Designing an antibody Fv against an NmrA family protein

How does a binder grip a surface made of helices and loops, where small nonpolar residues, exposed backbone and charges of both signs lie side by side? Nonpolar groups gain from being covered, but polar groups that lose their water need new partners. That is the problem at this site on an NmrA family NAD(P)-binding protein from Actinomycetes. Every structure and binding effect described here is predicted by computation, not measured.

Target sequence, possibly one domain of the protein: MWTIIKPGFFMENFRLDASYLLPRGVEGGIVSVLKPSTRLSLVAVHDIGVTVAAAVAEPARFHRVELELASDHLPMTAIAETLGRALGAPLTAPDMTEAEALAAGMPAYAGLSMELMNLAGQPARPEFARELGIPLTSFETWTRTGL

Starting Fv: VH: QVQLQESGPGLVKPSETLSLTCTVSGGSIKESGKRWGWIRQPPGKGLEWIGSIVFTGNTFYNPSLKSRVTISVDTSKNQFSLKMNSMTAADTAVYYCARVSFEKSSSKPNIWYSYFDYWGQGTLVTVSS VL: QSALTQPPSVSGAPGQRVAISCTGSSANVGGGNVVHWYQQLPRTAPKLLIYGNSKRPSGVPDRFSGSQSGTSASLVITGLQPEDEADYFCQSYDKSQKALVFGTGTKVTVL

HC and LC mark the binder's heavy and light chains, each numbered sequentially rather than by an antibody scheme. Each variant is made from, and compared with, the best design so far, called the reference.

1. Q: HC R35, in CDR-H1, hydrogen-bonds to the backbone of target L87 and packs against target G88. What does HC R35→H do? A: It is expected to reduce affinity sharply, and the starting design remains the reference. The variant has no reliable modelled pose, so its contacts cannot be read. Histidine is shorter and mostly uncharged, and may be unable to reach the backbone as arginine does.

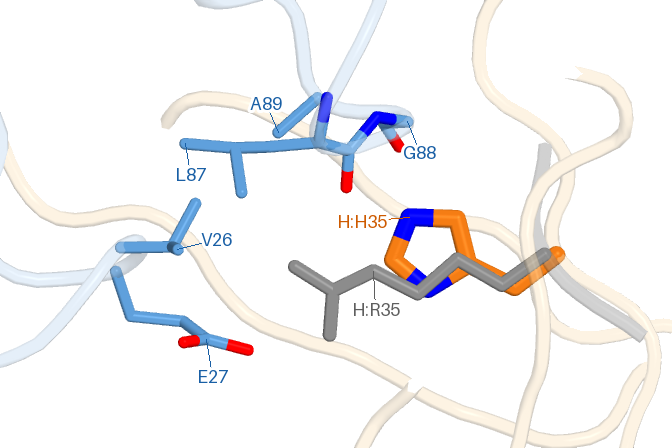
HC R35→H laid onto the reference pose near target E27, L87 and G88, with the old side chain gray, the new one orange and target residues blue. These views use one predicted model apiece and draw its polar contacts as dashes; the text follows the consensus of the predictions, so the two can differ.

2. Q: Lysine offers a positive charge on a flexible chain. How does HC R35→K fare at the same contact with target L87 and G88? A: The modelled interface deteriorates badly, again without a trustworthy pose, and the mutation is dropped. Charge alone appears insufficient. Taken with the histidine result, this suggests a need for arginine's reach and its flat guanidinium group, which can donate several hydrogen bonds.

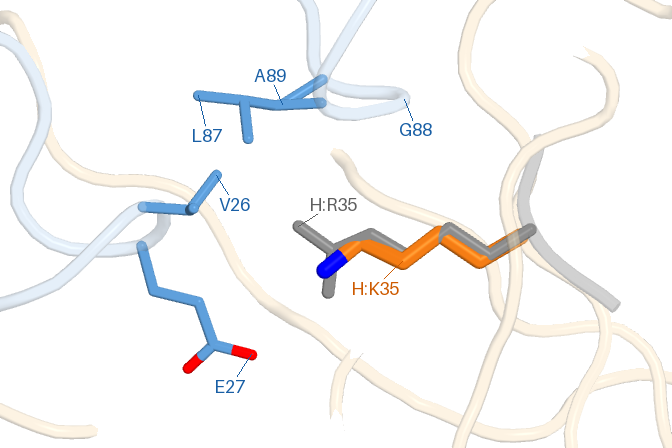
HC R35→K, shown with target V26, E27, L87, G88 and A89.

3. Q: HC T56, in CDR-H2, hydrogen-bonds to the backbone of target A86 and rests against target A86 and R144. What follows from HC T56→F? A: This is expected to hurt greatly, so threonine stays. No dependable pose emerges. Phenylalanine has no hydroxyl to offer the backbone, and its ring may be too bulky for a spot so close to the target helix.

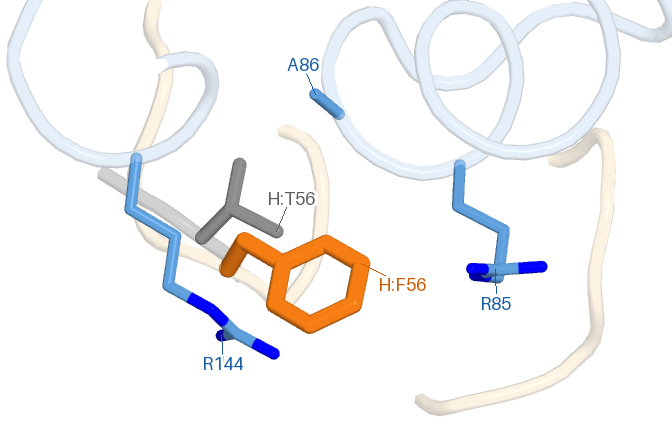
HC T56→F beside target R85, A86 and R144.

4. Q: HC K34, in CDR-H1, only grazes target G88, while HC F60, in CDR-H2, packs against target L16 and L87. What happens with HC K34→H and HC F60→M together? A: The pair is expected to reduce affinity, and neither is kept. HC H34 makes no lasting contact, and HC M60 lies against target V26 instead of the leucines. HC R35 gains a salt bridge to target E27, but packing is lost from HC V54, T56 and F102. A flexible methionine may cover the leucines less well than a ring, although either mutation could be responsible.

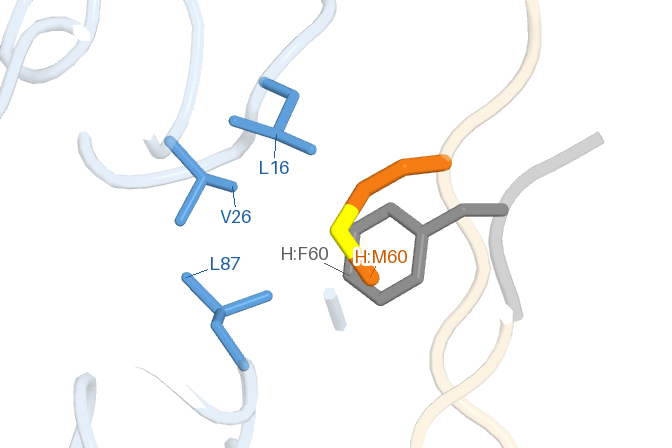
HC F60→M with target L16, V26 and L87.

5. Q: HC G33, in CDR-H1, just brushes target G88 and A89. What is the effect of giving it a side chain with HC G33→N? A: The modelled interface improves, and this variant becomes the reference. HC N33 packs against target P90. Nearby, HC S114 gains a backbone hydrogen bond to target E27, while HC F102 loses its packing on that residue. Asparagine probably fills space that glycine leaves empty beside the proline, and may also make the binder loop less floppy.

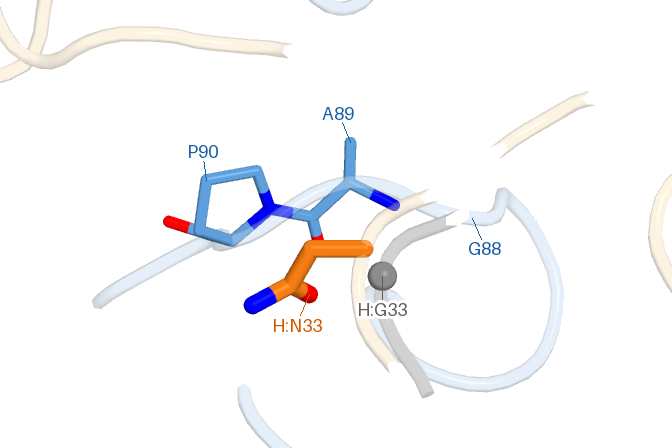
HC G33→N next to target G88, A89 and P90.

6. Q: HC N58, in CDR-H2, hydrogen-bonds to the backbone of target A86 and T143 and packs on A86. LC K95, in CDR-L3, has no persistent contact. What comes of HC N58→I with LC K95→F? A: Together they are expected to enhance affinity, and both enter the reference. HC I58 sits against target A86, L87 and L147, and LC F95 covers target R24, E27 and G28. HC R35 gains a salt bridge to target E27 and LC K98 a hydrogen bond to the backbone of target P23, though HC F60 leaves target L87. Added nonpolar contact plausibly outweighs the lost hydrogen bonds, but the credit cannot be divided between the mutations.

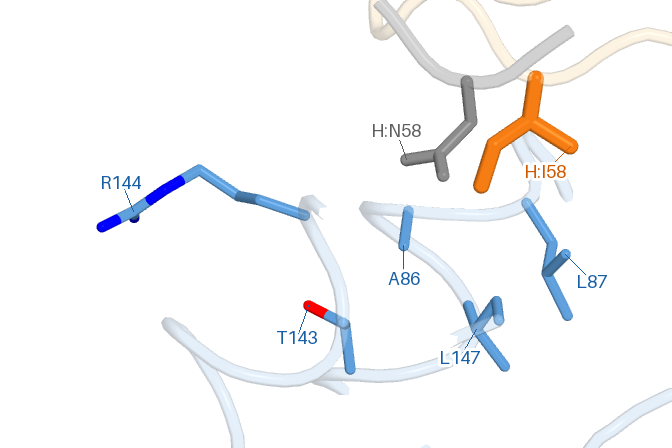
HC N58→I among target A86, L87, T143, R144 and L147.

7. Q: HC N33 rests on target P90, and LC F95 on target R24, E27 and G28. How does HC N33→G combined with LC F95→I compare? A: A large loss of affinity is predicted, and the reference stands. HC G33 merely skims target G88 and A89, and LC I95 holds no steady contact. LC K98 also loses its hold on target P23 and R24. The return to glycine undoes the gain of variant 5 and likely explains part of the loss. Isoleucine may also lack the reach of the ring.

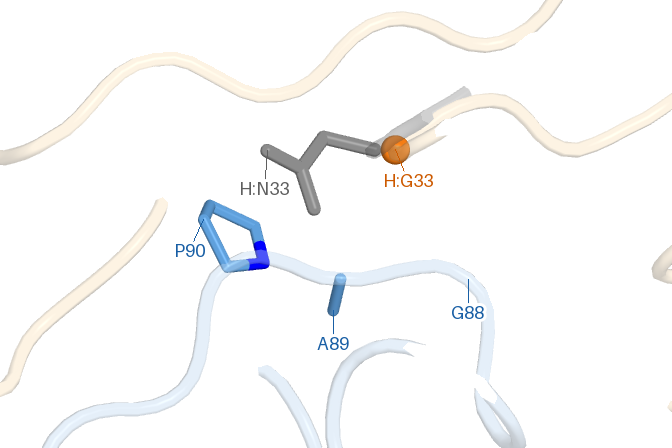
HC N33→G, shown with target G88, A89 and P90.

8. Q: HC V54, in CDR-H2, packs against target L87 and G88. HC S114, in CDR-H3, touches and hydrogen-bonds to target E27. What do HC V54→S and HC S114→K do? A: They are expected to hurt severely and are discarded. With no credible pose, any explanation is tentative. Serine gives up valine's nonpolar surface, and lysine, although opposite in charge to target E27, may be too long for the space. Either could account for the result.

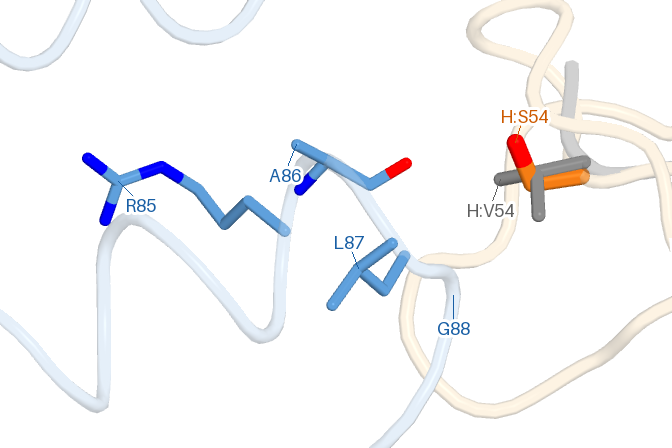
HC V54→S laid onto the reference pose, with target R85, A86, L87 and G88.

9. Q: HC I111, in CDR-H3, makes only glancing contact with target R24, E27 and G28. How does HC I111→R fare? A: Predicted affinity is essentially unchanged, so the reference keeps isoleucine. The arginine comes close to the like charge of target R24. HC W112 and LC K98 pick up contacts, while HC R35 loses its salt bridge and HC I58 loses packing on target A86 and L87. The gains and losses may simply cancel.

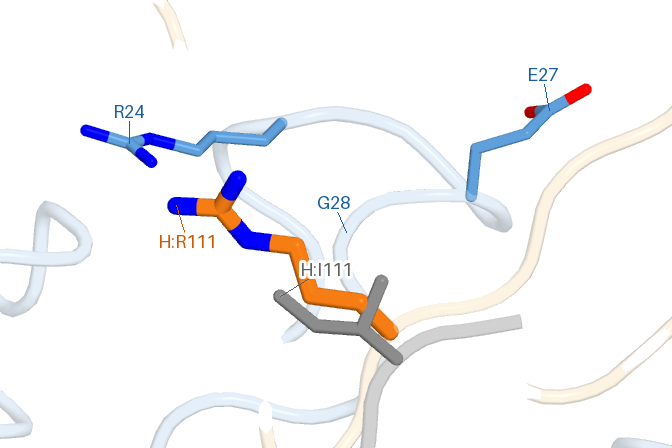
HC I111→R near target R24, E27 and G28.

10. Q: HC N110, in CDR-H3, hydrogen-bonds to target T92 and the backbone of target I30, and packs on target P94. What results from HC N110→S? A: The modelled interface is about as good as before, and the mutation is not adopted. Serine only brushes target E27 through I30, and HC I58 loses packing too. The contacts do not explain why this costs so little. Perhaps asparagine's hydrogen bonds barely repay the water they displace.

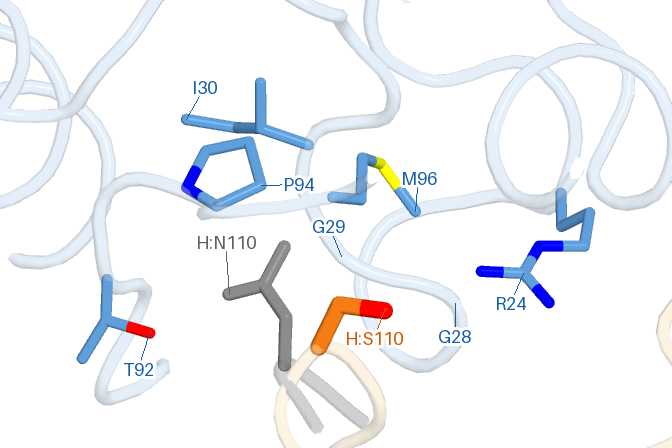
HC N110→S with target G28, G29, I30, T92 and P94.

11. Q: HC F102, in CDR-H3, lies against target E27, A89 and P90. What does HC F102→R bring? A: The modelled interface deteriorates steeply, and phenylalanine is retained. The variant cannot be placed on the target with confidence. Although target E27 offers a possible charge partner, target A89 and P90 form a nonpolar surface that probably suits an aromatic ring much better than a charged group.

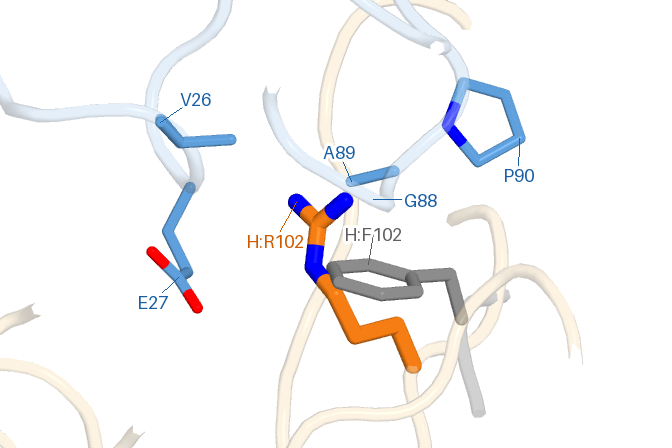
HC F102→R beside target E27, G88, A89 and P90.

12. Q: HC S32, in CDR-H1, has no regular contact, and HC N110 engages target I30, T92 and P94. What happens with HC S32→R and HC N110→Y? A: The combination is expected to help, and it becomes the reference. HC R32 forms a salt bridge with target E81 and packs against target R85 despite their like charges. HC Y110 spreads over target P94, D95 and M96, hydrogen-bonding to the backbone of D95. Both extend the interface, which may explain the gain, but neither is tested alone.

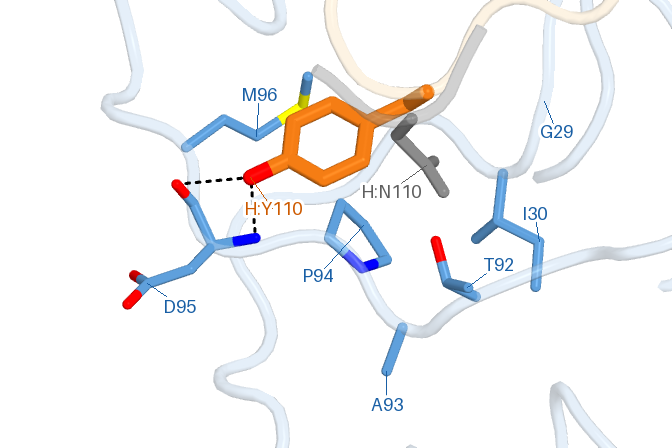
HC N110→Y with target I30, T92, P94, D95 and M96.

13. Q: HC N33 now touches target A89 and P90, while LC F95 still covers target R24, E27 and G28. What is the outcome of HC N33→G with LC F95→V? A: Affinity is expected to fall a long way, and both mutations are rejected. Glycine hardly meets target G88, and valine reaches only target R24. HC Y110 also loses its hydrogen bond to target D95. As in variant 7, shrinking both side chains seems to leave target surface uncovered. Because glycine returns in both variants, the separate worth of LC F95 remains uncertain.

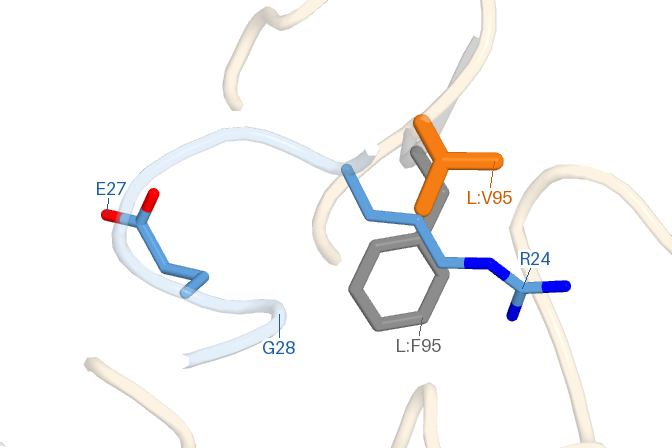
LC F95→V next to target R24, E27 and G28.

14. Q: HC Y110 lies on target P94, D95 and M96 and bonds to the D95 backbone, and HC I111 packs on target G28. How do HC Y110→I and HC I111→L fare? A: This pair is expected to hurt substantially, leaving the reference as it is. HC L111 still meets target G28, but HC I110 only grazes that residue and leaves the tyrosine's patch. HC W112 loses a hydrogen bond to the backbone of target P90. Removing tyrosine is the likelier cause, though it is not isolated. Since asparagine and serine perform alike here earlier, isoleucine may carry a penalty of its own, perhaps by altering the loop's shape.

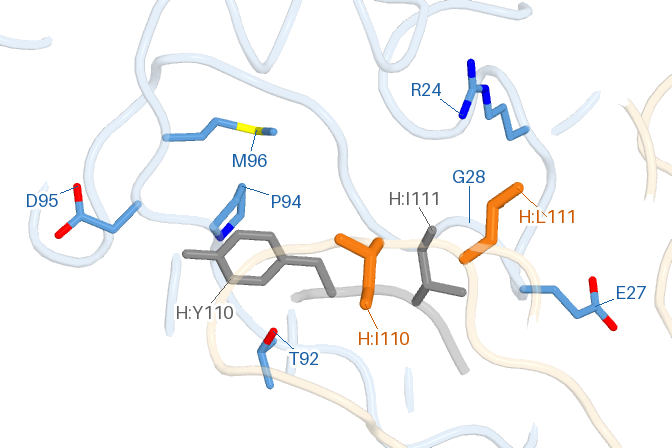
HC Y110→I and HC I111→L with target G28, T92, P94, D95 and M96.

15. Q: HC I111 touches target G28. Its neighbour HC W112 packs on target P90, hydrogen-bonds to that residue's backbone, and makes a backbone-to-backbone bond with target E27. What do HC I111→R and HC W112→A do together? A: They are expected to enhance affinity, and both are carried forward. HC R111 hydrogen-bonds to the backbone of target E27 and packs on G28. HC A112 still touches target P90, now joined by HC K104. HC R32 moves off target R85, and HC R35 loses its salt bridge. Arginine alone makes little difference in variant 9, so removing the bulky tryptophan may let the loop settle differently. That earlier reference differs at other positions, however, so the inference is uncertain.

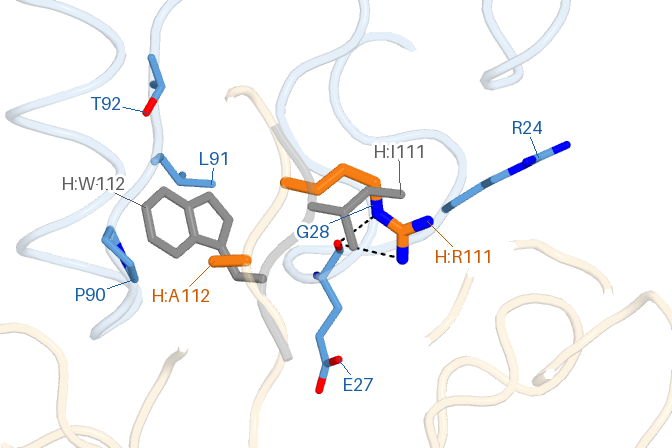
HC W112→A and HC I111→R with target R24, E27, G28, P90, L91 and T92.

Variant 15 is the best design overall, with a confidently modelled interface and far better predicted binding than the start. It carries HC S32→R, G33→N, N58→I, N110→Y, I111→R and W112→A, plus LC K95→F.

Final Fv: VH: QVQLQESGPGLVKPSETLSLTCTVSGGSIKERNKRWGWIRQPPGKGLEWIGSIVFTGITFYNPSLKSRVTISVDTSKNQFSLKMNSMTAADTAVYYCARVSFEKSSSKPYRAYSYFDYWGQGTLVTVSS VL: QSALTQPPSVSGAPGQRVAISCTGSSANVGGGNVVHWYQQLPRTAPKLLIYGNSKRPSGVPDRFSGSQSGTSASLVITGLQPEDEADYFCQSYDFSQKALVFGTGTKVTVL

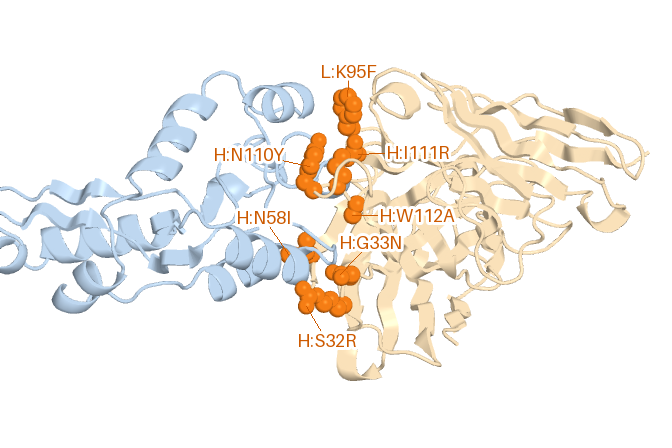
The whole final complex, with the target pale blue, the binder pale orange and side chains that differ from the start as orange spheres.

What does this target want from a binder? The predictions favor a close fit along target A86 to P90. Arginine at HC 35 and a small hydroxyl side chain at HC 56 bond to the exposed backbone. Nonpolar HC V54, I58 and F60 cover target L87 and the nearby L16, V26 and L147, while HC N33 and the ring of HC F102 meet target P90.

Around target R24 to G28, the predictions favor hydrogen bonds from HC R111, HC S114 and LC Y93, with the ring of LC F95 against R24. They also favor tyrosine at HC 110 over target P94 and M96, and accept a small residue at HC 112 beside HC R111. Several of these preferences rest on paired mutations and are correspondingly less certain.

The clearest things to avoid are histidine or lysine at HC 35, a bulky ring at HC 56, arginine at HC 102 and glycine at HC 33. Paired mutations also argue against replacing the rings at HC 60, HC 110 and LC 95 with aliphatic side chains, and against serine at HC 54 together with lysine at HC 114. Throughout, the predictions favor shape fit and backbone hydrogen bonds over simply adding positive charge near target E27.